Q: An asparagine on a strand of the target, a PIN domain-containing protein, is where this 94-residue minibinder is modelled to make both backbone and side-chain hydrogen bonds.

The target sequence is: MKEPLMPYDETTQPEPPVYIVLDSNILIAEDLCGALQAVGPCRVLNVPHPDELIRVLDGEARISAAFLEMRYDQVVEAALDRALARRGARIVLTMGEDDEIKVAKQGWAMLVRPFTDDMVRGVLPPLVKGA

The starting binder is: GELRYAPFRIGPGRTQVFPAEFDEEGRAVIPIPLRLARVFELVAERYGLEVEVEVGEDSATFRMSRETFERLIEVFNRNVEEVYAILEEALRRQ

Predicted structure:
């Protein structure tokens, strides 16, 4: 550091990951949001129903992961799989344990309650620099 | 009315969405869980925003003009630290 006369504001940063939490139970959504924010800087959007999610997605170009309290067939019927895939999202179902084989075949993940911070970290996609 | 959503920034990097509908007079109608309703009442009162609140068993229904709805969203956006402190305290007391 030779010349401290320059402005000190260096604001070049990668964009933080954006996560969707789809759960109508505010307490469950809050717990998951807290676990996500404990991993690192991020933007978390809590959405109670698929109808609101579709509108929220119109405003988001990139989604890192979406945690959905939905059955596998419900996600596909709502075309949320396509909408989220278009935005680069890893899909994580928080219910529908019988769907585990279908979920794994799609490359999606499951996060069964109760979940720990380590379990949440384990389902997240790796952070990509420079994105 | 047309179904819309109500996004409120309730902390750094955190947005809570609620359903929103608009009635025949164009007023926003937003059901907010009772755990959060007190925060919204306090914020509306502090910033002089006119809202009608009808308390039910599990939620409170907030009714306000479209202009007030947009102003309320902006208040949350501009006062994130204050809102987050109020919210965090309200949730701890449960």
């Amino acid at each position: 550091m030779k010349e401290p006369l320059m402005p000190y504001d260096e604001t070049t940063q990668p964009e933080p990951p954006v996560y969707i939490v789809l759960d109508s139970n505010i307490l469950i959504a809050e717990d998951l949001c807290g676990a996500l924010q404990a991993v690192g800087p991020c933007r978390v959007l809590n959405v109670p129903h698929p109808d609101e999610l579709i509108r929220v997605l119109d405003g988001e170009a990139r989604i890192s992961a979406a945690f959905l309290e939905m059955r596998y067939d419900q996600v596909v019927e709502a075309a949320l799989d396509r909408a989220l895939a278009r935005r680069g999202a890893r899909i994580v179902l928080t219910m529908g344990e019988d769907d585990e084989i279908k979920v794994a075949k799609q490359g999606w993940a499951m996060l069964v309650r109760p979940f720990t911070d380590d379990m949440v970290r384990g389902v997240l996609p790796p952070l990509v620099k420079g994105a | 009315g047309e179904l819309r959503y109500a996004p409120f920034r309730i902390g750094p990097g955190r947005t809570q969405v609620f359903p929103a509908e608009f009635d025949e007079e164009g007023r926003a109608v937003i059901p907010i869980p009772l755990r959060l309703a007190r925060v919204f009442e306090l914020v509306a009162e502090r910033y002089g925003l006119e809202v009608e609140v009808e308390v039910g068993e599990d939620s409170a229904t907030f009714r306000m003009s479209r202009e007030t709805f947009e102003r309320l969203i902006e208040v949350f956006n501009r006062n994130v630290e204050e809102v987050y402190a109020i919210l965090e305290e309200a949730l701890r007391r449960q």

How do they fit together?

A: Every structure and outcome here is predicted, with no binding measurements involved. The binder's G13, T15 and V17 pair backbone to backbone with the target strand carrying V44 and that asparagine, N46. On one side, binder Y5 lies against target R55 and V56. On the other, binder helices cover target I26, L27 and E30. Each variant is compared with the parent sequence, the best design so far.

Q: What does L91→R do in the binder's third helix?

A: It ranks far lower. Leucine rests against target E30, and although arginine could in principle pair with that acid, the variant has no reliable bound position. Nonpolar packing may matter more here than opposite charge.

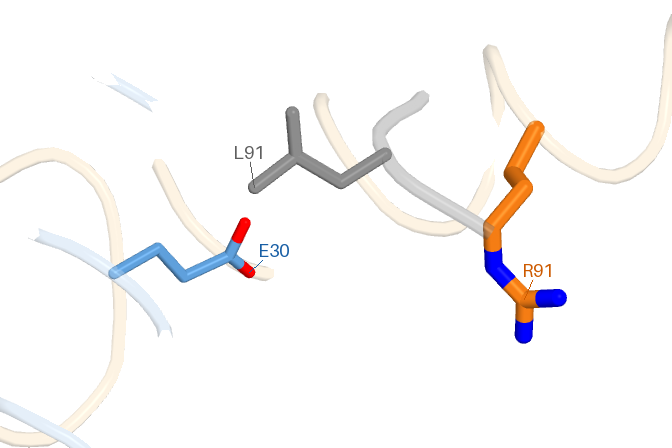
L91→R is overlaid on the parent's pose near target E30, with the old side chain gray, the new one orange and the target blue. The close-ups each come from a single predicted structure, whose polar contacts are dashed; only those that persist from model to model count as bonds in the text.

Q: And Q16→F, on the second strand?

A: The calculation strongly disfavors it. Glutamine lies against target N46 and hydrogen-bonds to it. A phenyl ring cannot make that bond, which may be why the binder's placement becomes uncertain.

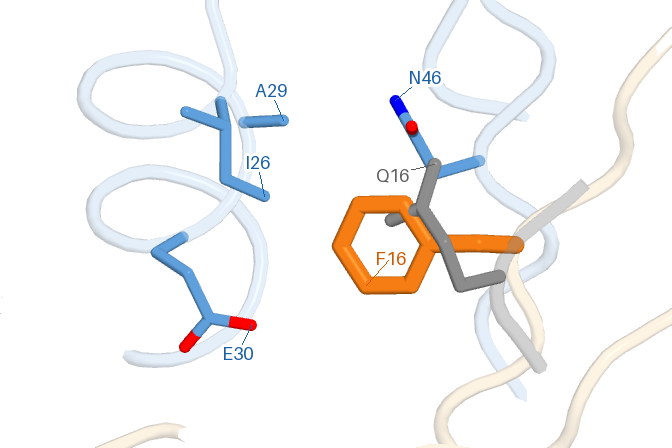
Q16→F is shown with target I26, A29, E30 and N46.

Q: What about its neighbor, V17→S?

A: This is predicted to impair binding severely. Besides pairing with the backbone of target N46, valine nestles against V47, E52 and V56. Small, polar serine probably cannot fill that partly hydrophobic patch, and no dependable complex emerges.

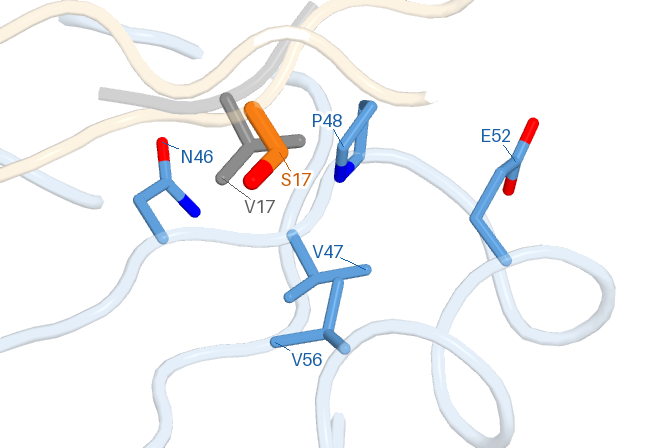
V17→S appears among target N46, V47, P48, E52 and V56.

Q: How does V17→Y compare?

A: It ranks lower than the parent sequence. Tyrosine keeps the backbone pairing and touches target N46, V47, P48 and V56, but not E52. Binder Y5 shifts from target R55 and V56 to P48 and H49, binder P19 leaves target E52, and binder R35 gains a salt bridge to target E30. The larger ring seems to displace its neighbors, suggesting that valine is nearer the size this patch accepts.

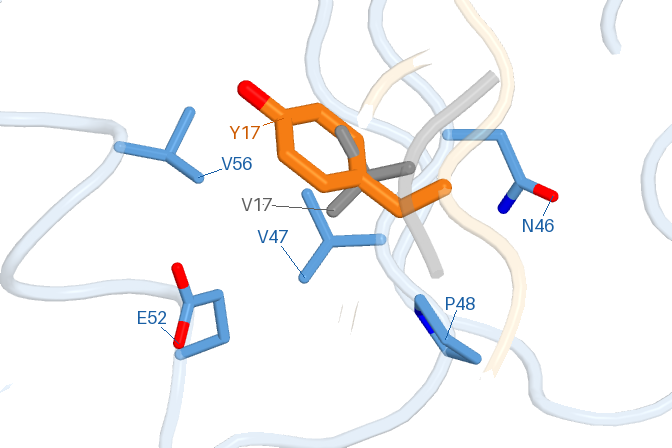
V17→Y is drawn with target N46, V47, P48, E52 and V56.

Q: What happens with R78→E in the second helix?

A: It is predicted to improve binding and becomes the parent sequence. Neither residue keeps any consistent contact with the target, so the contacts do not explain the benefit of this charge reversal.

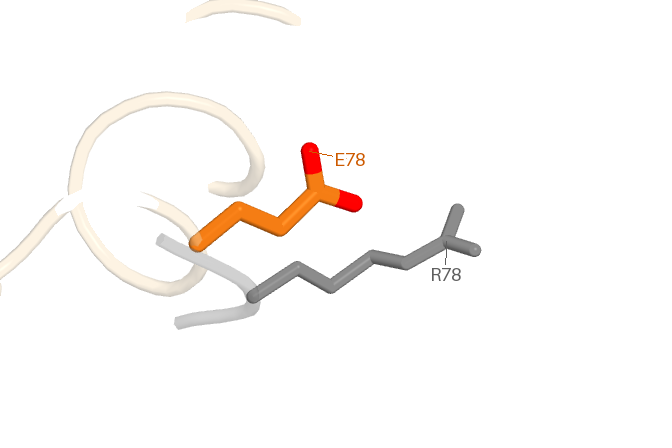
R78→E is shown with no target residue close enough to draw.

Q: And S59→A, on the fifth strand?

A: The ranking is about the same, so serine stays. With or without its hydroxyl, this position has no lasting contact with the target.

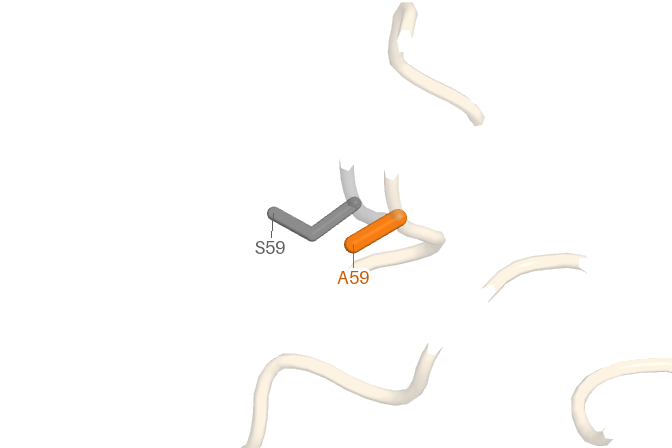
S59→A appears without any nearby target residue.

Q: What comes of R14→M on the second strand?

A: It is inferior by the score. In the parent sequence, arginine forms a salt bridge with target E30 and leans on C33. Methionine touches both, and binder Q16 gains a hydrogen bond to the backbone of target N46, but this apparently does not repay the lost charge pair.

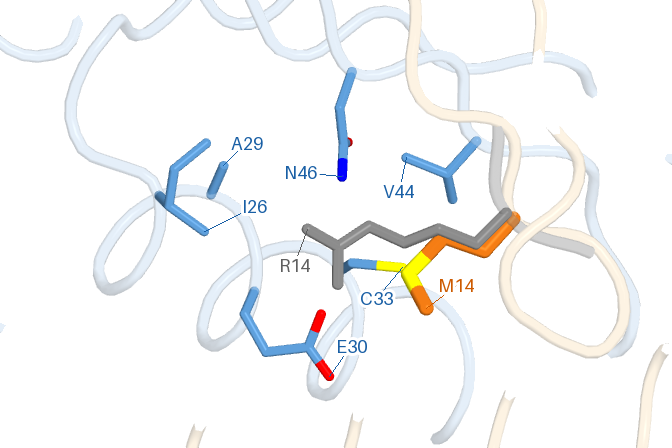
R14→M is shown with target I26, A29, E30, C33, V44 and N46.

Q: How does F18→Y fare, farther along that strand?

A: Binding is predicted to diminish sharply. Phenylalanine only grazes target E52, yet with one added hydroxyl the binder cannot be placed with confidence. So faint a contact leaves the result unexplained.

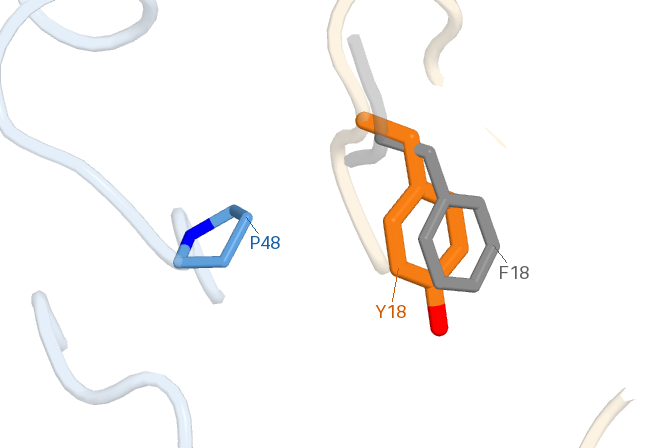
F18→Y is drawn beside target P48.

Q: What about Y5→W on the first strand?

A: That variant ranks far lower. Tyrosine sits against R55 and V56 on a target helix, while tryptophan yields no trustworthy arrangement. Its bulkier double ring may not fit there.

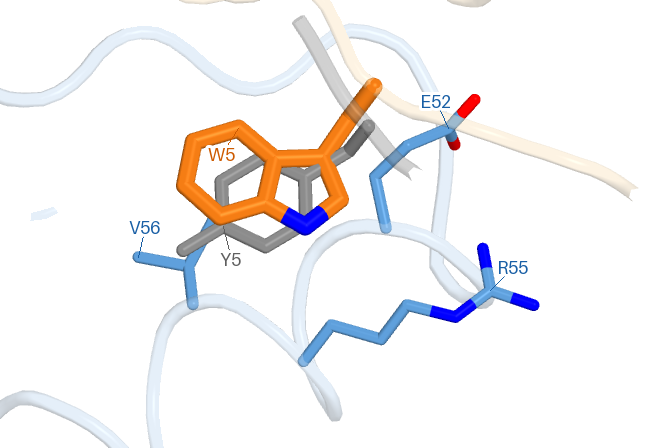
Y5→W appears with target E52, R55 and V56.

Q: And P12→N, in the loop before the second strand?

A: It is heavily disfavored by the calculation. Proline's backbone hydrogen-bonds to target Q37, and with asparagine the docking is unresolved. Asparagine could offer the same carbonyl, so proline's contribution may be the rigidity it gives the loop.

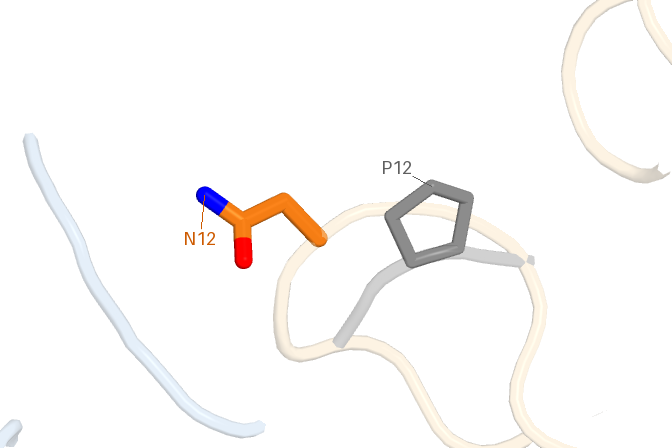
P12→N is shown with no target residue in drawing range.

Q: What does T15→F do on the second strand?

A: It is far inferior by the score. Threonine pairs with the backbone of target V44 and N46, whereas the variant finds no convincing position. Replacing a compact, beta-branched residue with a large ring plausibly disturbs that pairing.

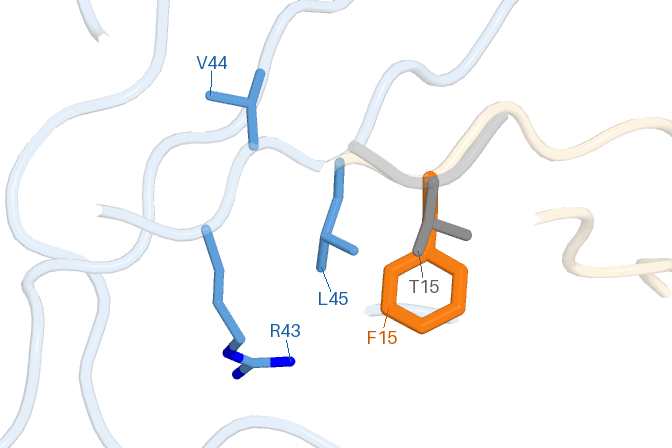
T15→F is overlaid on the parent's pose beside target R43, V44 and L45.

Q: How about L87→Y in the third helix?

A: This change is predicted to boost binding and joins E78 in the parent sequence. Leucine makes no persistent target contact, but tyrosine both rests against target E30 and hydrogen-bonds to it. Its longer reach and hydroxyl group likely suit that acid.

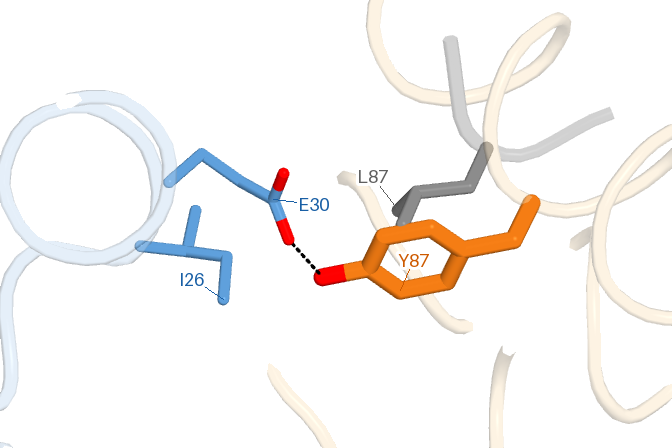
L87→Y is drawn with target I26 and E30.

Q: And V43→I in the binder's first helix?

A: It ranks higher and is carried forward too. Neither side chain engages the target steadily. Meanwhile, binder R14 loses a hydrogen bond to target Q37, and binder R35 loses touch with target I26. The contacts do not account for the gain, though the extra carbon might improve packing within the binder.

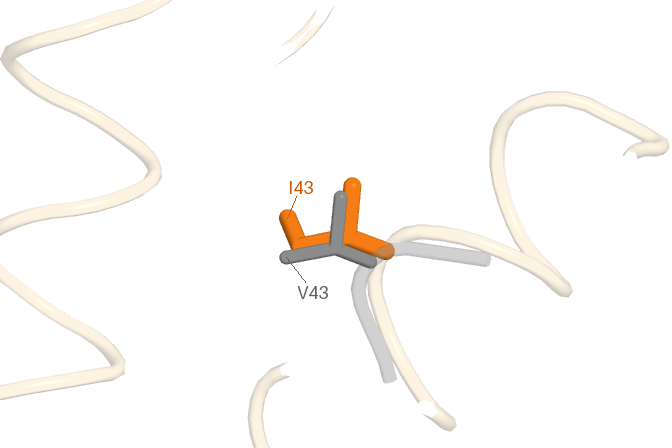
Binder V43→I appears with no target residue near enough to show.

Q: What follows from P33→V on the third strand?

A: The calculation disfavors it by a wide margin. Proline merely brushes target I26, yet valine leaves the binding mode in doubt. That slight contact offers little explanation, and proline may instead be shaping the binder's backbone.

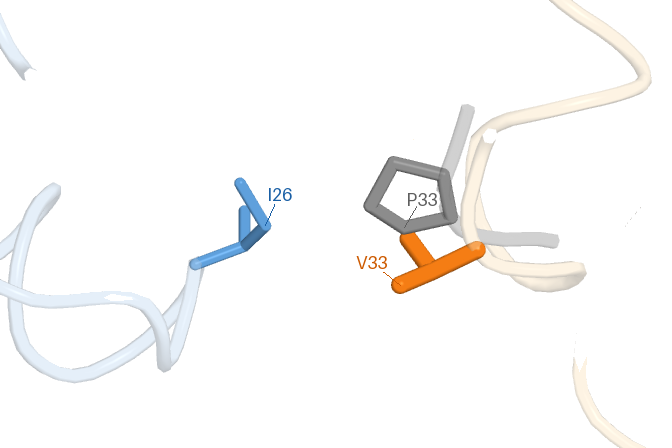
P33→V is overlaid on the parent's pose near target I26.

Q: Back on the second strand, what does R14→H do?

A: It ranks far lower. Arginine bridges to target E30 and lies along C33 and Q37. Histidine keeps C33 and hydrogen-bonds to target N46, but gives up E30 and Q37. It is probably too short, and too seldom charged, to stand in.

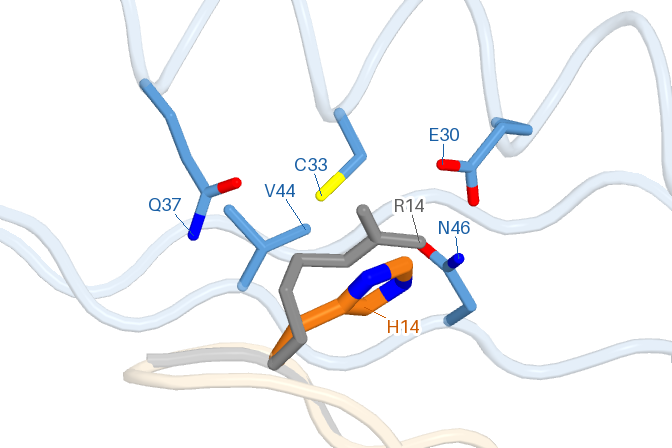
R14→H is shown with target E30, C33, Q37, V44 and N46.

Q: And R14→W?

A: It is predicted to impair binding. Tryptophan covers target E30 and C33 but lacks arginine's salt bridge and Q37 contact. Binder G13 gains a backbone hydrogen bond to target Q37, and binder R35 touches target I26 and bridges to E30, while binder L91 loses E30. Like methionine, tryptophan at least stays against E30, perhaps explaining why both cost less than histidine.

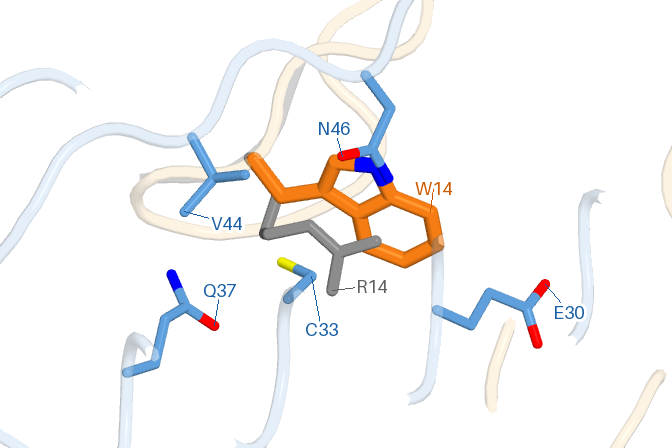
R14→W is drawn with target E30, C33, Q37, V44 and N46.

Q: Which design is best overall?

A: The one carrying R78→E + L87→Y + V43→I, which ranks far higher than the start and has a confidently predicted interface.

Its sequence is: GELRYAPFRIGPGRTQVFPAEFDEEGRAVIPIPLRLARVFELIAERYGLEVEVEVGEDSATFRMSRETFERLIEVFNENVEEVYAIYEEALRRQ

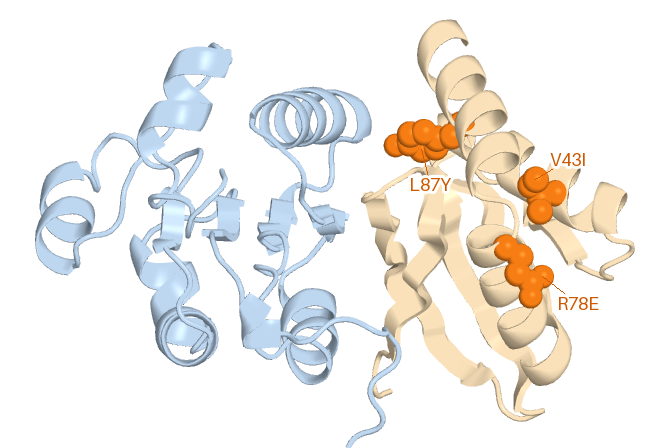
The final complex shows the target in pale blue and the binder in pale orange, with the side chains from R78→E + L87→Y + V43→I as orange spheres.

Q: What does this target want from a binder?

A: The predictions favor a binder strand paired with target V44 and N46, with proline at 12 leading in, compact threonine at 15, hydrogen-bonding glutamine at 16 and small, hydrophobic valine at 17. Beside it, binder Y5 supplies a single aromatic ring against target E52, R55 and V56. Target E30 is best met in three ways: a salt bridge from binder R14, a hydrogen bond from Y87 and nonpolar packing from L91. Away from direct contact, binder E78 and I43 are favored for reasons that remain unclear.

The calculation argues against aromatic rings at binder positions 15 to 17, serine at 17, tryptophan at 5, asparagine at 12, arginine at 91 and giving up the charge at 14. It also favors keeping binder F18 and P33, a reminder that a residue with little target contact is not necessarily free to change.